Student: The target is a GNAT family acetyltransferase from Cellulophaga: MIEIKEITAEETYPLRHEVMYPNHPFEYIKLPKDQEGKHFAVVNNAKNVTVVSLFFENDNAQFRKLATLESEQGKGYASKLLDFIIAYAKTKNAKKLWCNARVNKTNYYKKFGLKETHKTYTEAGIDFIILEMDLI

The starting nanobody, numbered sequentially rather than by an antibody scheme, is: QVQLVESGGGLVQPGGSLRLSCAASGFAFADSMMTWVRQAPGKGPEWIAVIFGFGSIGRTDSTKGRFTISRDNAKNTLYLQMTSLKPEDTALYYCAKEEPRRGMREYRGPGTQVTVSS

Tutor: Every structure and change in binding here is predicted, not measured.

Student: In which direction do A30G and M104G push binding?

Tutor: Upward, by prediction. In CDR3, Met104 has no stable contact, whereas the Gly104 backbone hydrogen-bonds to the target's Lys90 and Leu135. Glycine may let the loop settle closer. Position 30 in CDR1 has no steady contact either way, though it could still contribute. This mutant becomes the parent sequence.

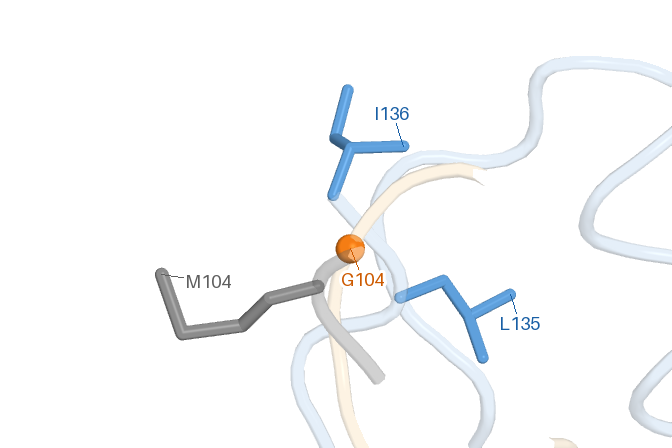
M104G near Leu135 and Ile136, with the old side chain gray, the new residue orange and the target's residues blue. Only one of the repeated predictions is pictured each time, with dashes for its possible hydrogen bonds; the text follows the consensus of the predictions, so the two can differ.

Student: Briefly: A28T, F52W and E98M, and binding?

Tutor: A predicted improvement. In CDR2, the larger Trp52 keeps phenylalanine's contacts with target Ile4 and Lys80 and also reaches Phe84. In CDR3, Met98 keeps target Ala87 and adds Lys90, while position 28 in CDR1 stays uninvolved. Some contacts elsewhere fade, including binder Glu99's backbone bond to Lys90, but all three substitutions carry forward.

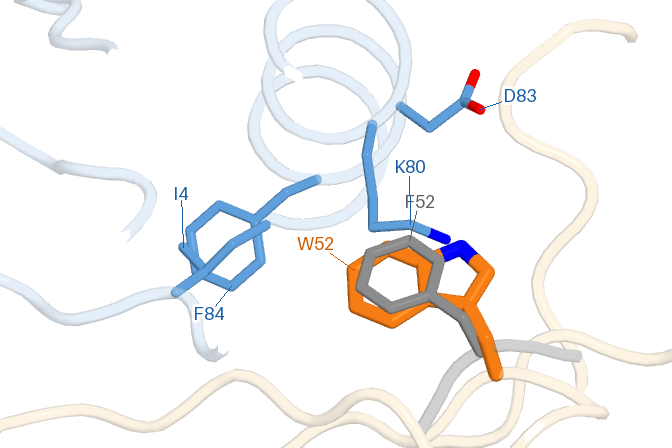
F52W beside target Ile4, Lys80, Asp83 and Phe84.

Student: Is the I57L, R101Q mutant predicted to bind more strongly?

Tutor: No, it appears much weaker, and it sits differently. In CDR3, Arg101 forms a salt bridge with Asp83 on a target helix; neutral Gln101 offers a backbone hydrogen bond instead. In CDR2, Leu57 touches target Ile4 and Phe84 but loses Ile57's backbone pairing with Ile4. Either loss could matter.

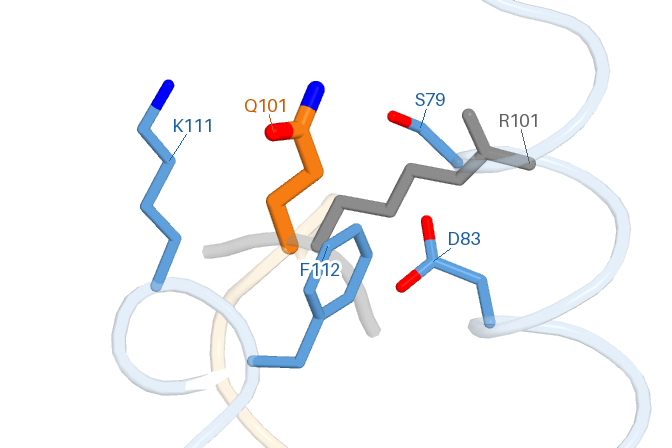
R101Q near target Ser79, Asp83 and Phe112, with the old binder laid onto the new pose.

Student: Would M33E, S56R and G104Y tighten or loosen the grip?

Tutor: Loosen it greatly, in the prediction, which finds no reliable placement. In the parent sequence, Met33 in CDR1 rests on target Ala87, while Ser56 and Gly104 only graze the surface. Added charge or bulk may fit poorly there, but the cause is unresolved.

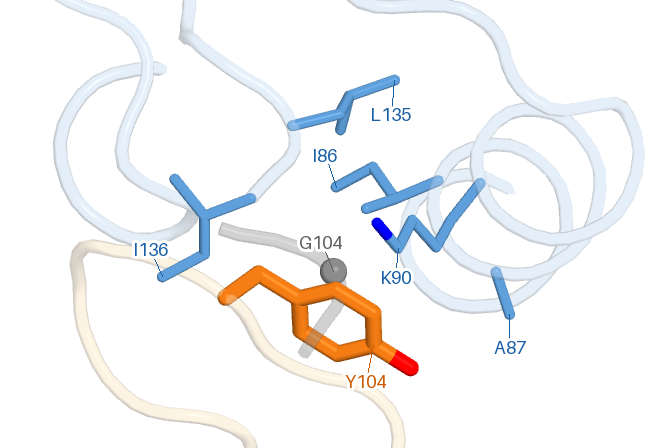
G104Y laid onto the parent's pose, near target Ile86, Lys90 and Leu135.

Student: Which way do R59H and R101Y move binding?

Tutor: Sharply downward, as modelled, with an altered pose. Arg59 in CDR2 makes a salt bridge with target Glu3 and backbone bonds with Ile4 and Glu6; His59 trades these for a backbone bond to Lys92. Tyr101 still meets target Phe112 but cannot pair charges with Asp83. The lost salt bridges are a plausible cause.

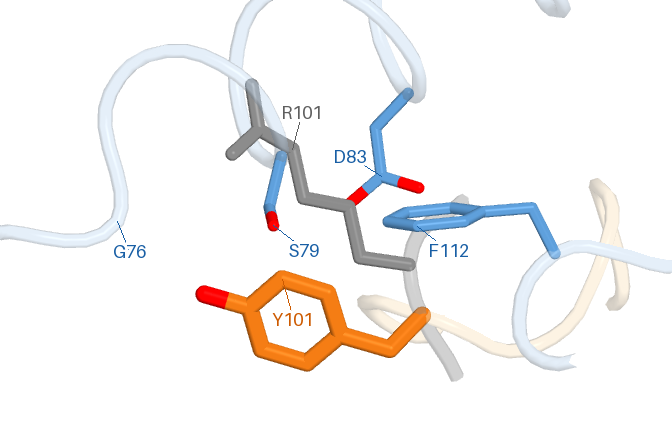
R101Y near target Ser79, Asp83 and Phe112, with the old binder laid onto the new pose.

Student: In brief, what do S56Y and R101A do to binding?

Tutor: They are predicted to impair it severely, leaving no dependable pose. Alanine cannot reproduce Arg101's hold on target Asp83 and Phe112, and tyrosine adds bulk where Ser56 skims target Ile2 and Lys80. Their effects cannot be separated.

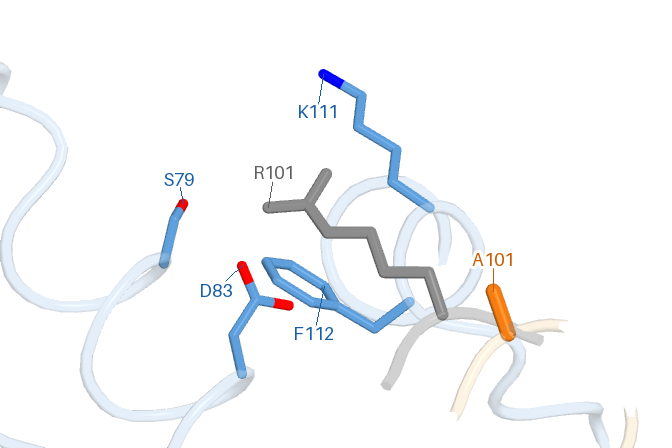
R101A laid onto the parent's pose, near target Asp83 and Phe112.

Student: Is the mutant with S56Y, I57Q and G104W expected to bind more strongly?

Tutor: No, far more weakly, with no convincing bound arrangement even though the binder keeps Arg101. Large rings replace small residues at 56 and 104 and may crowd the interface. Glutamine might also unsettle position 57, where isoleucine lies along the target strand at Glu3 and Ile4.

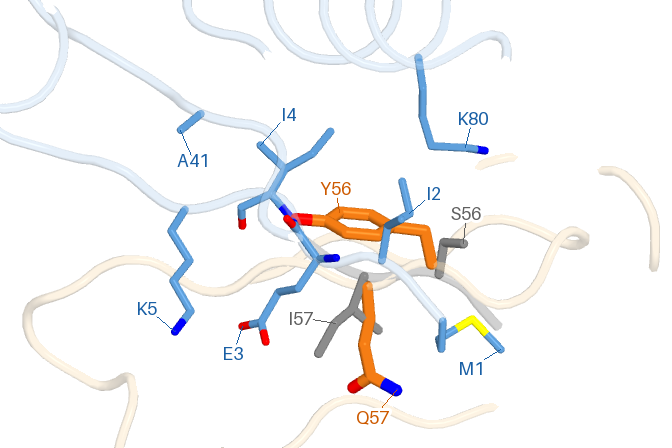
S56Y and I57Q laid onto the parent's pose, near target Ile2, Glu3, Ile4 and Lys80.

Student: Would W52Q with P100R tighten or loosen the hold?

Tutor: Loosen it a great deal, by prediction, and the placement becomes uncertain. Glutamine removes the ring that covers target Ile4, Lys80 and Phe84. Pro100 sits against target Asp83 and Ile86, and a long, flexible arginine may cost CDR3 both that fit and its shape.

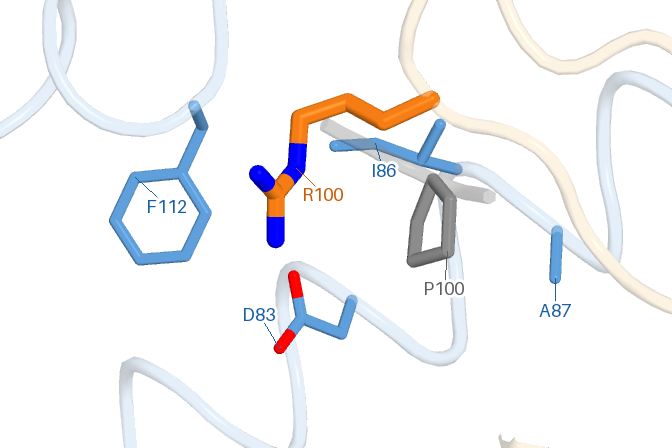
P100R laid onto the parent's pose, near target Asp83, Ile86 and Ala87.

Student: In which direction do M33R and V50I push binding?

Tutor: Steeply downward in the prediction, with no trustworthy pose. In the parent sequence, Met33 meets target Ala87 and Val50 in CDR2 meets Phe84. This nonpolar stretch of helix may resist a charge at 33, or lack room for isoleucine at 50.

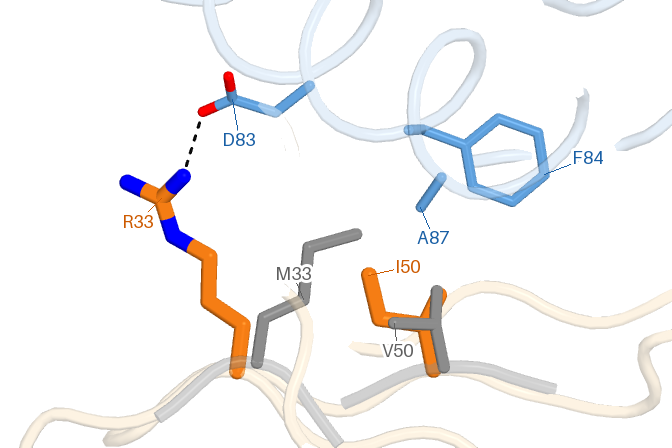
M33R and V50I beside target Asp83, Phe84 and Ala87.

Student: Briefly: W52F plus F54D, and binding?

Tutor: They improve it, as computed. Phe54 in CDR2 has no lasting contact, but Asp54 forms a salt bridge with target Lys80, which binder Ser56 now hydrogen-bonds too. The backbones of binder Glu99 and Arg102 gain bonds to target Lys90 as Met98 leaves it. The restored Phe52 gives up target Phe84, so the new charge pair seems the likelier benefit, though it is not isolated. Both substitutions enter the parent sequence.

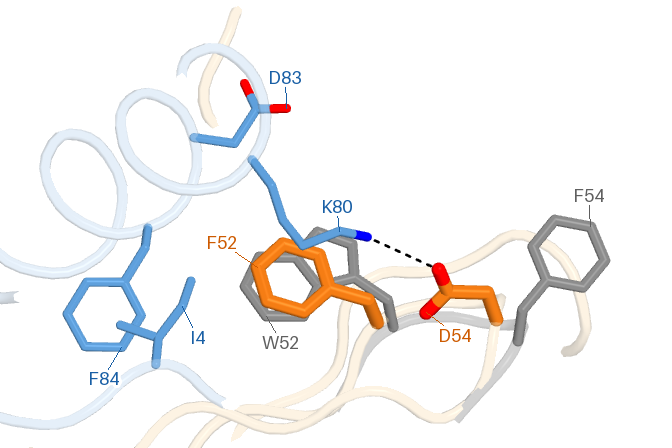
W52F and F54D beside target Ile4, Lys80 and Phe84.

Student: Is the G58I, R101L mutant predicted to bind more strongly?

Tutor: No, it appears much weaker. Ile58 in CDR2 settles against target Ile4 and Phe84, which glycine hardly reaches, but Leu101 exchanges arginine's contacts with Asp83 and Phe112 for a backbone bond to Lys90. The binder's framework Val37 and Pro45 also lose target Thr91, and its Arg102 nears the like-charged Lys115. The added packing apparently cannot compensate.

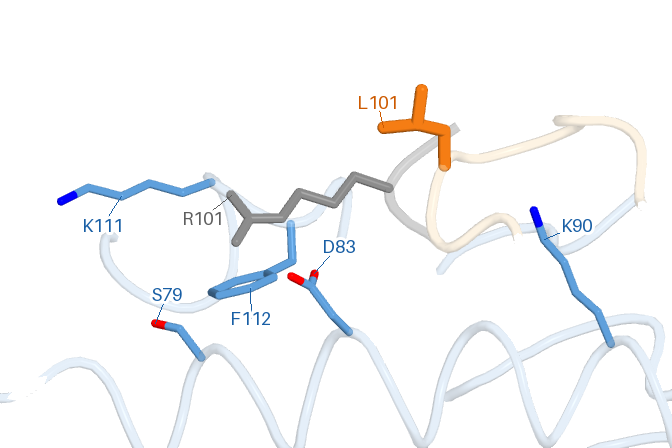
R101L with target Asp83, Lys90 and Phe112.

Student: Would M33D and D54L tighten or loosen the grip?

Tutor: The expected grip is far looser, with no well-defined complex. Leucine cannot keep Asp54's salt bridge to target Lys80. Met33 lies against target Asp83 in the current parent sequence, so aspartate there could bring negative charges together.

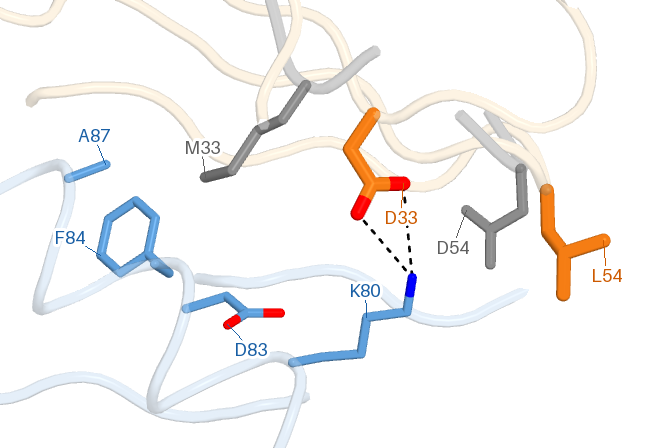
M33D and D54L near target Lys80, Asp83 and Phe84.

Student: Which way do M98E and E106H send binding?

Tutor: Upward, by prediction. Glu98 rests on target Ala87, as methionine does. In CDR3, His106 gives up Glu106's salt bridge with target Lys90 and lies against Thr91. Meanwhile binder Gly104 gains backbone bonds to target Lys90 and Asp134, and binder Met33 reaches Phe84. A better-seated loop may outweigh the lost charge pair. This mutant is the new parent sequence.

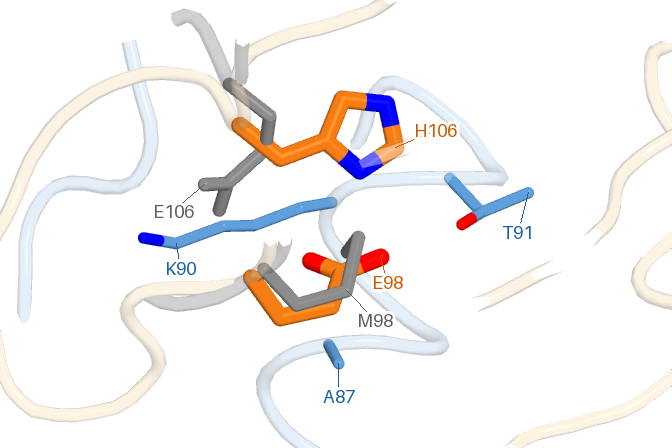
M98E and E106H beside target Ala87, Lys90 and Thr91.

Student: In short, how do V50E, I57T and G103M affect binding?

Tutor: They impair it heavily, as modelled. Glu50 still touches target Phe84, but puts a charge where valine offers a nonpolar surface. Thr57 keeps the backbone bond to target Ile4 but loses isoleucine's packing on Glu3. Met103 leans on target Asp134, which glycine only brushes, while binder Gly104 and Arg105 lose their backbone bonds to Lys90, Asp134 and Leu135. Any of these could contribute.

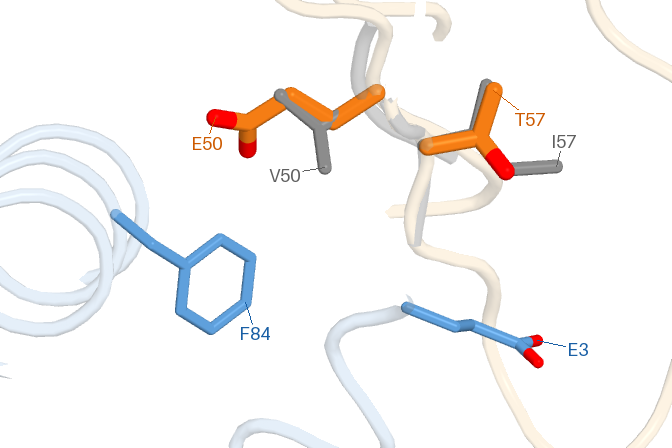
I57T and V50E with target Glu3 and Phe84.

Student: Is the mutant with F52W, E99T and H106D predicted to bind more strongly?

Tutor: No, it appears far weaker. Trp52 regains target Phe84, Thr99 keeps the backbone bond to Lys90, and Asp106 swaps Thr91 packing for a salt bridge with Lys90. Binder Pro45 and Ser56 lose hydrogen bonds to target Lys92 and Lys80, although new packing appears elsewhere. These contacts do not readily explain so large a drop, and Trp52 also features in an earlier improvement.

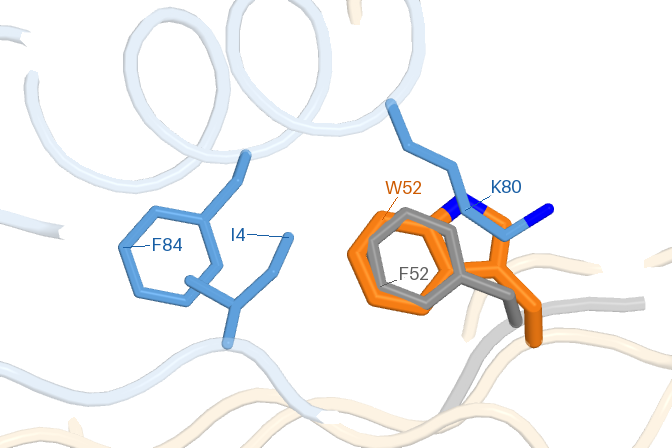
F52W beside target Ile4, Lys80 and Phe84.

Student: Which sequence comes out best overall?

Tutor: The one carrying A28T, A30G, F54D, M104G and E106H, with Phe52 and Glu98 as at the start. It is predicted to bind far better than the starting nanobody: QVQLVESGGGLVQPGGSLRLSCAASGFTFGDSMMTWVRQAPGKGPEWIAVIFGDGSIGRTDSTKGRFTISRDNAKNTLYLQMTSLKPEDTALYYCAKEEPRRGGRHYRGPGTQVTVSS

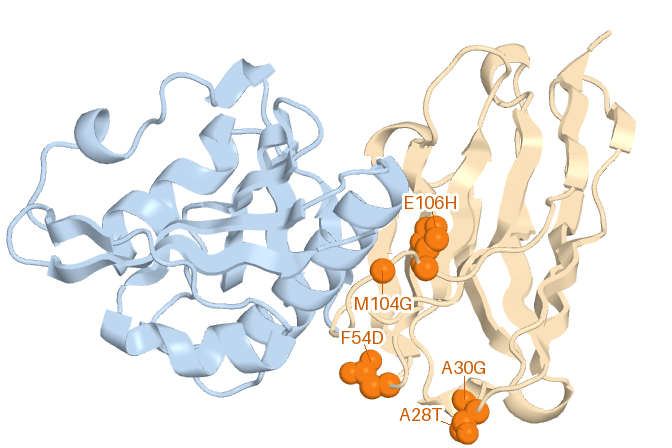
The final complex, with the target pale blue, the binder pale orange and side chains that differ from the start as orange spheres.

Student: So what does this target want from a binder?

Tutor: The predictions favor complementary charges in particular places: binder Arg101 against target Asp83, Asp54 against Lys80, and Arg59 against Glu3. Every mutant that replaces Arg101 fares much worse, although each carries another substitution. A salt bridge is no guarantee, since the best design has His106 on target Thr91 rather than an acid paired with Lys90.

They also favor nonpolar packing: binder Met33, Trp47 and Val50 around target Phe84, an aromatic ring at 52 over Ile4 and Lys80, and Pro100 on Ile86. Backbone bonds complete the interface, from binder Ile57 and Arg59 to target Ile4, and from CDR3, with glycines at 103 and 104, to Lys90, Asp134 and Leu135.

With the caution that the substitutions come in groups, the predictions argue against charge at binder positions 33 or 50, bulk at 56, 58, 103 or 104, and replacing Ile57 or Arg101.